Interviewer: The target is a gamma-butyrobetaine hydroxylase-like N-terminal domain-containing protein from Planctomycetota: MPATPTKLEKPSDDRLRITWSDGTLREYTVRELREACPCANCREKHGGPPAPSNELPVLQPGQGGPITLAAMRPAGNYAYNIEFSDGHDSGIYMFELLYRLGKPAE

The starting binder is a nanobody, numbered sequentially along its chain: QVQLVESGGGSVQPGESLRLSCQASGRLSSIHEAAWYRQAPGKQRELVARIDIDGVADYGDSAWGRFTISRDNTRNTVYLQMTSLNVEDTAVYYCNGDWRDSGGPLGFRIYWGRGTQVTVSS

Computed backbone of the complex, before any changes:
Amino acid sequence: MPATPTKLEKPSDDRLRITWSDGTLREYTVRELREACPCANCREKHGGPPAPSNELPVLQPGQGGPITLAAMRPAGNYAYNIEFSDGHDSGIYMFELLYRLGKPAE
Amino acid sequence: QVQLVESGGGSVQPGESLRLSCQASGRLSSIHEAAWYRQAPGKQRELVARIDIDGVADYGDSAWGRFTISRDNTRNTVYLQMTSLNVEDTAVYYCNGDWRDSGGPLGFRIYWGRGTQVTVSS
Repeated sequence: MPATPTKLEKPSDDRLRITWSDGTLREYTVRELREACPCANCREKHGGPPAPSNELPVLQPGQGGPITLAAMRPAGNYAYNIEFSDGHDSGIYMFELLYRLGKPAE
Repeated sequence: QVQLVESGGGSVQPGESLRLSCQASGRLSSIHEAAWYRQAPGKQRELVARIDIDGVADYGDSAWGRFTISRDNTRNTVYLQMTSLNVEDTAVYYCNGDWRDSGGPLGFRIYWGRGTQVTVSS
């Protein structure tokens, strides 16, 4: 069955942790989520959601400073809308995408 | 709609104690998960303490053993008791909280306070 979130936690203002229905626990940086935003504007500016890439992440001028989550809201039964502290709120993050992002956590 | 109001900051000497308060104003009846952060001049903001709705607390390295986070669910208020303060604790302290309808995976919204200054100097 596809994994679905069962719990949302914020270990700090720059991290998100999701417990998935299969018991998997994954942790995300907020910057990683912001850079992975799948919305049309972000795709035009940042190349959209990542395909596999050999390039290291690069901070761009004007993107300095900490970014935090402002809200996460369900979008249908299959995604979250995520709002960030920079005012960006147009990304719809499919559960499948979120399940692949981030790192395992204990 | 929701405002978080910190209070209790001020100037103290090393070794003294302060108690910070963070009270929600507006319509919310409880804070699902709350935290205190701090930011000293020239440093990144860091987690000080957090507490979930069940009262389970977690602390940043700088606060361990000296600070205690607690919450009063009937007053919708979160506290940070700080003891054994030293000069390195000088910072603006911010509270934040998340509000959820059910506490599960239905999402959340984060509100931040404006901060309260704590100054420790001899």

Where do they meet?

Designer: The binder's CDR3 lies against target strands around L8 and A70 to M72, while CDR2 and framework residues meet the target's K10 to D13 loop. All structures and outcomes here are predictions, unchecked by experiment. Each variant is compared with the template, the best design so far.

Interviewer: Take P to Q at position 105 and F to S at 108, both in CDR3. Does this variant bind more tightly?

Designer: P105 rests on target P5 and T6, and F108 on target L8, K10, L69, A71 and M72. Predicted binding is far weaker, with no reliable pose. Serine probably cannot fill that largely hydrophobic patch, though either swap could be responsible.

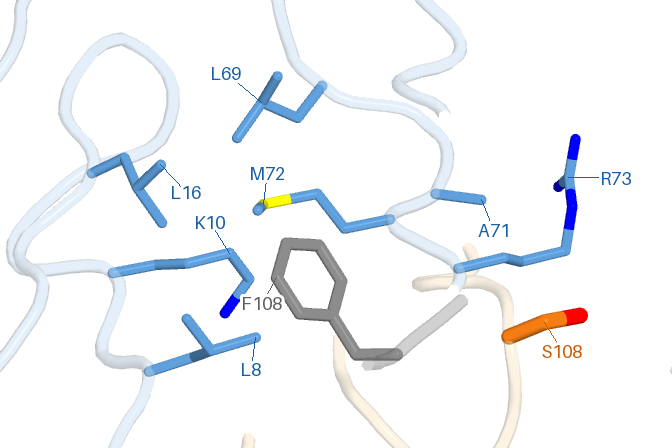
F to S at position 108, overlaid on the earlier pose near target L8, L69 and M72, with the old side chain gray, the new orange and target residues blue. The close-ups each come from a single predicted structure, whose polar contacts are dashed; only those that persist from model to model count as bonds in the text.

Interviewer: Suppose we have F to L at position 108 and R to K at 109. A poorer binder?

Designer: Beside F108, R109 touches target A71 and forms a salt bridge with target E83. The prediction is about as good as before, so the template stays. Leucine keeps the backbone hydrogen bond to target M72 and some packing, and lysine keeps the bridge, which likely suffices.

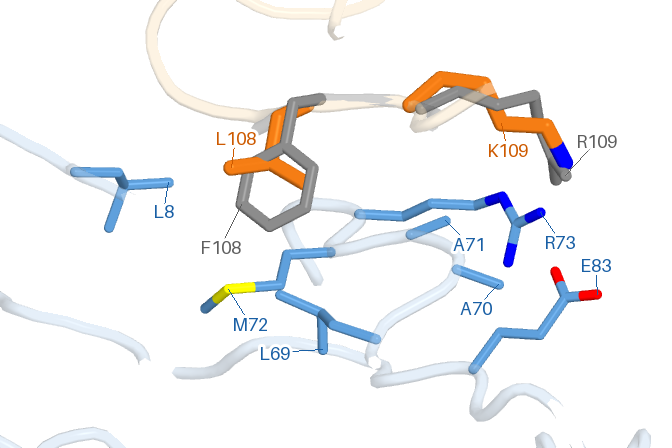
F to L at position 108 and R to K at 109, near target M72 and E83.

Interviewer: What about E to S at position 33, G to D at 107 and F to Y at 108?

Designer: E33, in CDR1, grazes target K10, while G107 skims target L8, M72, P74 and Y80 beside F108's patch. The swaps lower predicted binding sharply, leaving no dependable pose. Added polarity may suit this greasy surface badly.

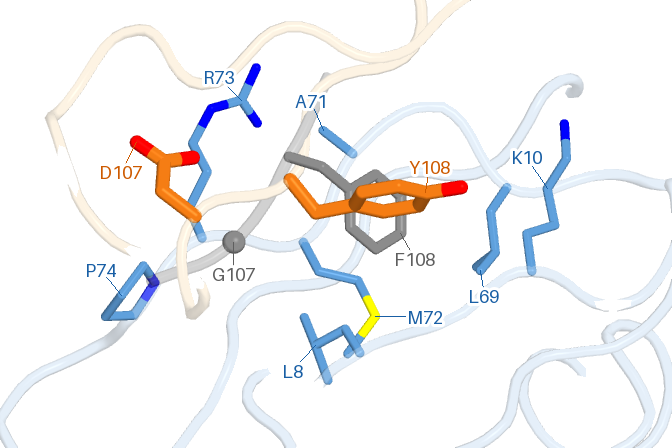
F to Y at position 108 and G to D at 107, near target L8, M72 and P74.

Interviewer: Would D to R at position 98, L to I at 106 and F to Y at 108 be a gain or a loss?

Designer: D98, in CDR3, forms a salt bridge with target K10, L106 touches target P74, and F108 fills its patch. A large predicted loss, again without a trustworthy pose. Arginine may repel K10, though tyrosine at 108 is also suspect, appearing in both this variant and the previous one.

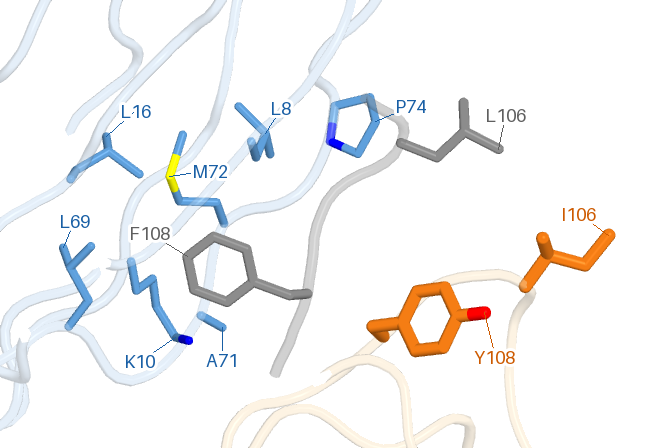
F to Y at position 108 and L to I at 106, overlaid on the earlier pose near target M72 and P74.

Interviewer: Are R to F at position 100 and I to S at 110 favourable?

Designer: In CDR3, R100 hydrogen-bonds to target L8's backbone but sits near the positive K10. I110 lies against target K10 and A70. Favourable, as modelled, and this becomes the template. F100 has no steady contact, while S110 hydrogen-bonds to K10 and retains a backbone bond to A70. Less repulsion and a polar partner for K10 could both contribute.

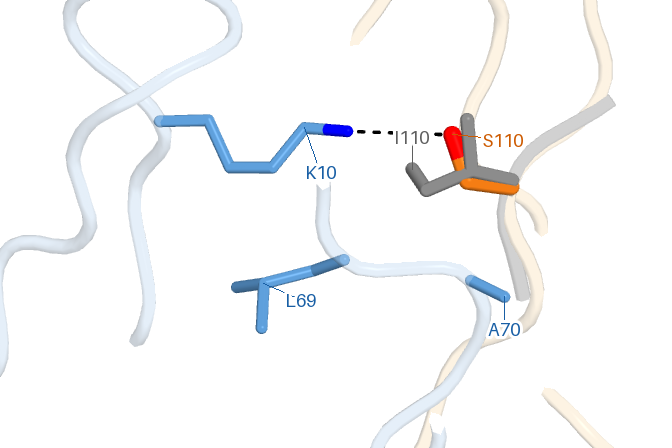
I to S at position 110, near target K10, L69 and A70.

Interviewer: Your verdict on D to E at position 98, W to R at 99 and G to A at 107?

Designer: D98 pairs with target K10, W99 has no stable contact, and G107 brushes target M72 and P74. A major predicted hindrance. Yet E98 keeps the bridge, R99 stays uninvolved and A107 rests on P74, so the contacts don't explain it.

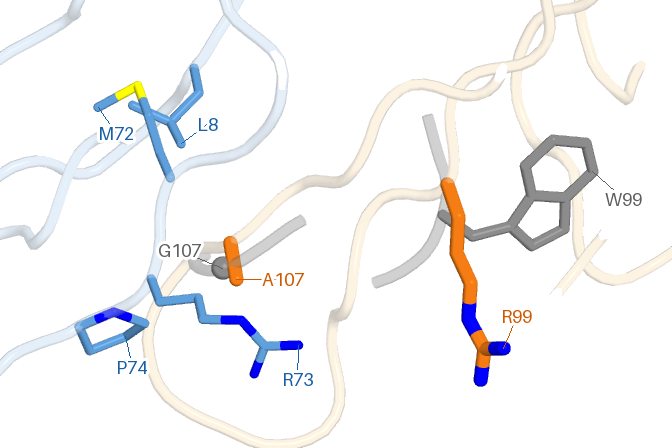
G to A at position 107 and W to R at 99, near target M72 and P74.

Interviewer: With E to Y at position 33, W to R at 99 and L to P at 106, is binding tighter?

Designer: E33 grazes target K10, W99 holds nothing, and L106 now covers target P5 through L8. Yes, it is predicted to be tighter, and all three enter the template. Y33 lies against K10 and hydrogen-bonds to its backbone. P106 keeps the packing and adds a backbone bond to target Y80, perhaps also stiffening the loop. R99 makes no lasting contact.

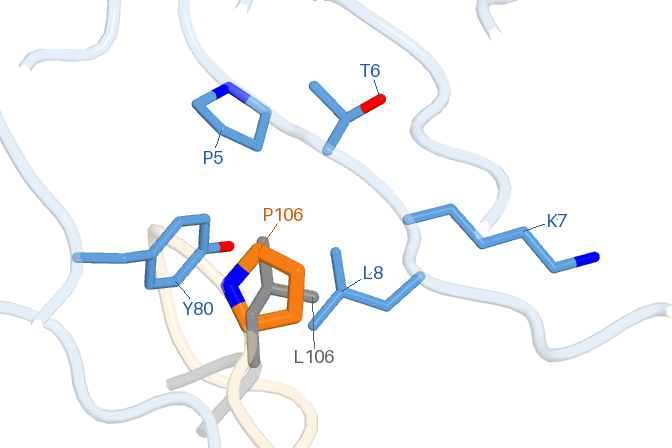
L to P at position 106, near target P5 through L8 and Y80.

Interviewer: Would Y to F at position 33 and R to I at 109 make a poorer binder?

Designer: Y33 bonds to target K10's backbone, and R109 pairs with target E83. Yes, a much poorer one in the prediction. Both new residues only skim the target. Losing the tyrosine hydroxyl or the salt bridge could explain it.

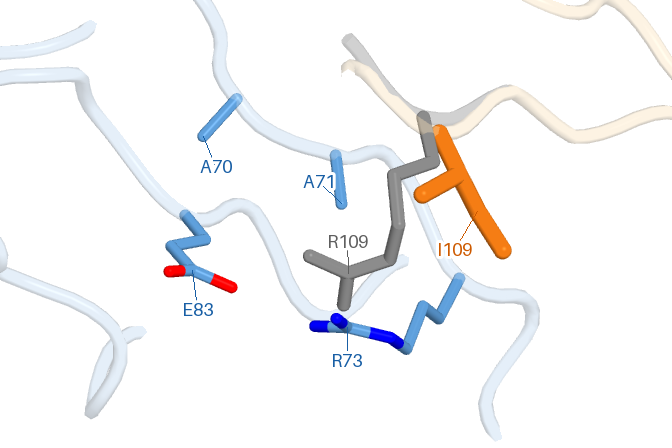
R to I at position 109, near target A70, A71 and E83.

Interviewer: How do F to L at position 108 and R to L at 109 affect binding?

Designer: F108 sits on target K10, L69, A71 and M72, and R109 bridges to target E83. Predicted binding is preserved, and the template stays. L108 still holds L69 and M72, while L109 hardly makes contact. The bridge therefore seems dispensable, casting suspicion on the missing hydroxyl in the previous variant.

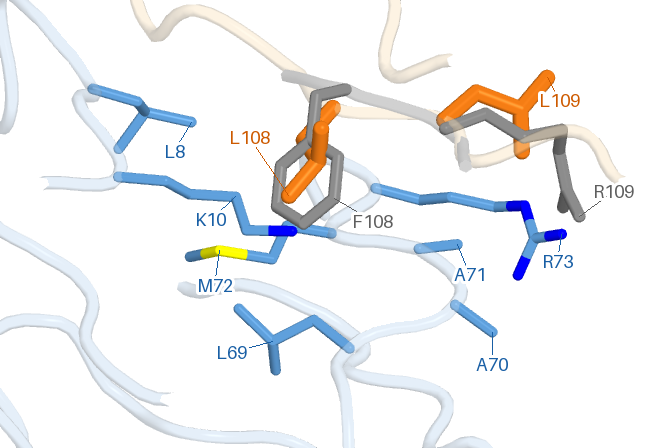
F to L at position 108 and R to L at 109, near target L69, M72 and R73.

Interviewer: Gain or loss for Y to P at position 33, D to S at 98 and S to N at 110?

Designer: Y33 and D98 hold target K10, and S110 bonds to target A70's backbone. A predicted loss. P33 loses contact, S98 offers K10 only a hydrogen bond, and N110 keeps the A70 bond. A looser grip on K10 is the likely cost.

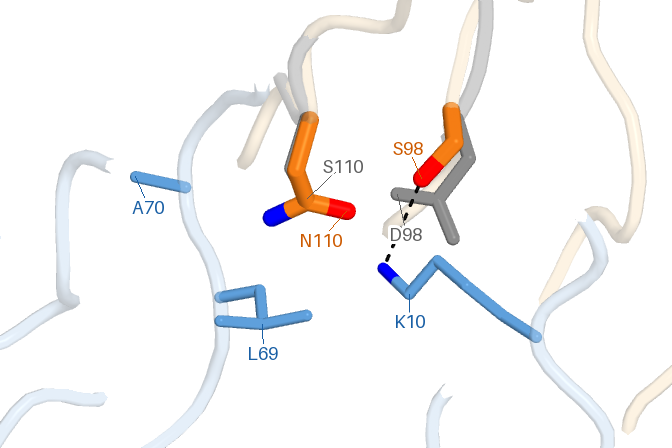
S to N at position 110 and D to S at 98, near target K10 and A70.

Interviewer: Are R to V at position 50 and G to A at 107 favourable or unfavourable?

Designer: R50, in CDR2, hydrogen-bonds to the backbone of target K10 and P11, while G107 brushes target L8, M72 and P74. Strongly unfavourable, as computed. A107 changes little, but V50 loses contact, presumably because it is short and its side chain cannot donate hydrogen bonds.

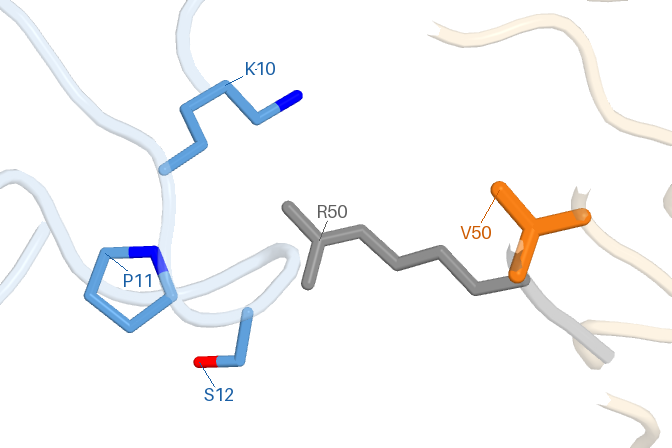
R to V at position 50, near target K10, P11 and S12.

Interviewer: Do R to D at position 50 and P to Y at 106 help or hinder?

Designer: R50 grips the target's loop, and P106 covers target P5 through L8. They are expected to hinder greatly. D50 loses contact, Y106 merely grazes target P74, and the binder's Y33 lets go of K10. Both patches appear disrupted.

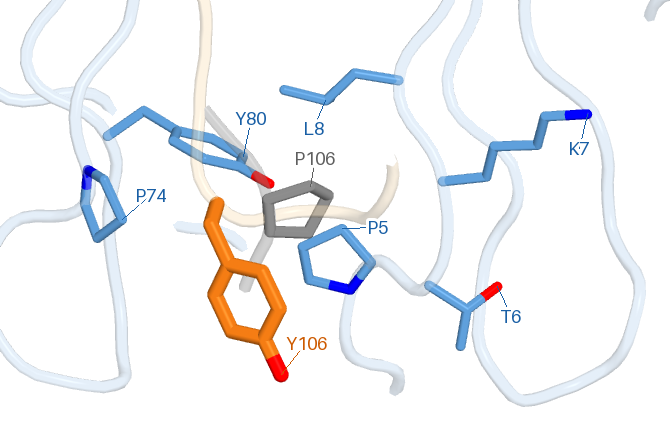
P to Y at position 106, near target P5 through L8 and P74.

Interviewer: Do F to I at position 100 and G to I at 107 tighten binding?

Designer: F100 by now touches target L8 and K10, and G107 skims target L8, M72 and P74. Yes, modelled binding is tighter, making this the template. I100 rests on L8 and I107 on P74. Added hydrophobic contact may help, though neither swap is isolated. Evidently position 107 has room for a side chain.

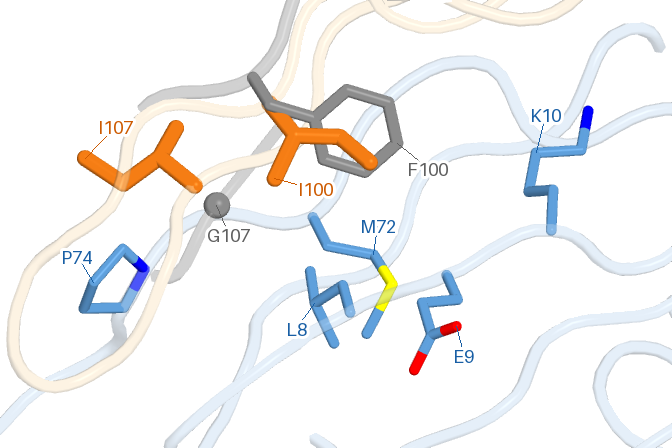
F to I at position 100 and G to I at 107, near target L8 and P74.

Interviewer: Suppose R to L at position 50 and P to T at 105. Is the binder poorer?

Designer: R50 spans target K10 to D13, and P105 nestles among target P5, P74, Y80 and F95. Yes, far poorer by prediction. L50 only brushes K10, and T105 keeps just P74 and Y80. Lost hydrogen bonds and thinner packing are both plausible causes.

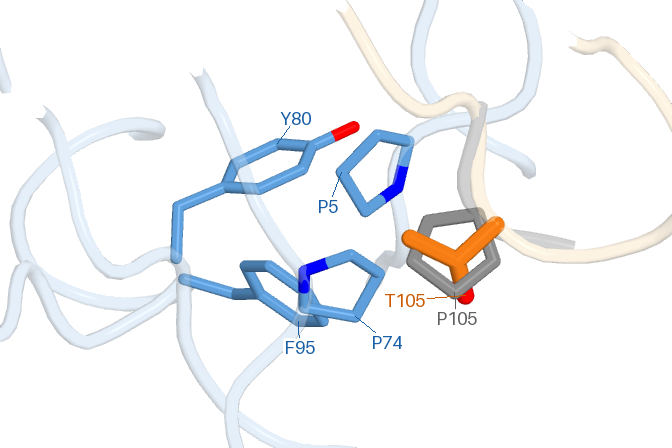
P to T at position 105, near target P5, P74, Y80 and F95.

Interviewer: What do Y to F at position 33 and P to H at 106 do?

Designer: Y33 contacts target E9 and K10, while P106 covers target P5 through L8 and bonds to Y80. They lower predicted binding steeply. F33 loses contact and H106 retains only P5, again suggesting that the hydroxyl and proline's compact shape matter.

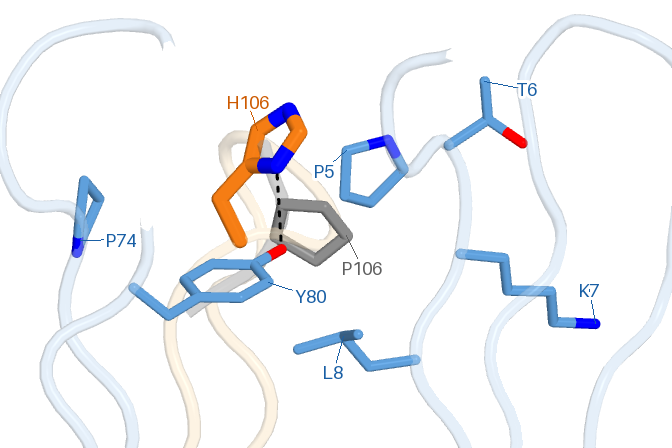
P to H at position 106, near target P5 through L8 and Y80.

Interviewer: Would G to A at position 103 and S to D at 110 be a gain?

Designer: G103, in CDR3, grazes target T6, and S110 bonds to target A70's backbone. A large predicted loss. A103 has no steady contact, D110 keeps the bond, and the binder's P105 slips off target Y80 and F95. The loop may shift, but the cause is unclear.

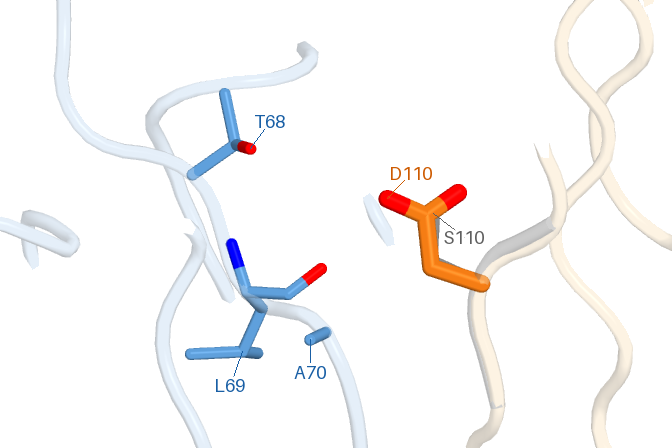
S to D at position 110, near target T68, L69 and A70.

Interviewer: Which design is best overall?

Designer: The template carrying Y33, R99, I100, P106, I107 and S110. It has a confidently modelled interface and is predicted to bind far better than the start: QVQLVESGGGSVQPGESLRLSCQASGRLSSIHYAAWYRQAPGKQRELVARIDIDGVADYGDSAWGRFTISRDNTRNTVYLQMTSLNVEDTAVYYCNGDRIDSGGPPIFRSYWGRGTQVTVSS

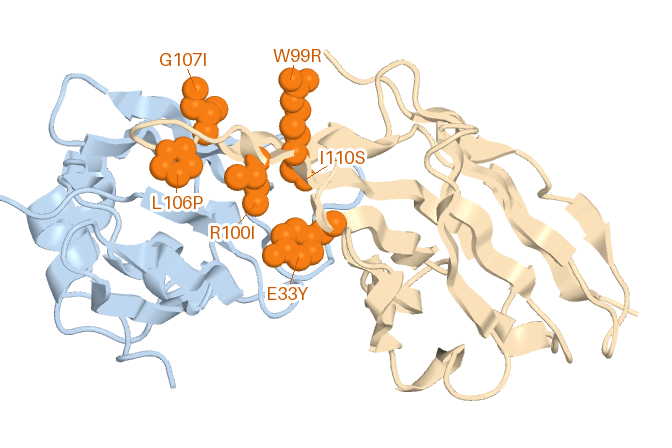
The final complex, with the target pale blue, the binder pale orange and side chains that differ from the start as orange spheres.

Interviewer: What does this target want from a binder?

Designer: The predictions favor surrounding target K10 with polar partners: binder Y33 and R50 bonding to its backbone, and D98 pairing with its charge. Along the target's strands they favor prolines at binder positions 105 and 106, isoleucines at 100 and 107, phenylalanine or leucine at 108, and serine at 110, with the backbones of 108 and 110 bonding to target M72 and A70. Position 109 tolerates lysine or leucine.

They argue against replacing R50, removing Y33's hydroxyl, large rings at 106, and serine or tyrosine at 108. Since every variant combines swaps, each single-position preference remains an inference.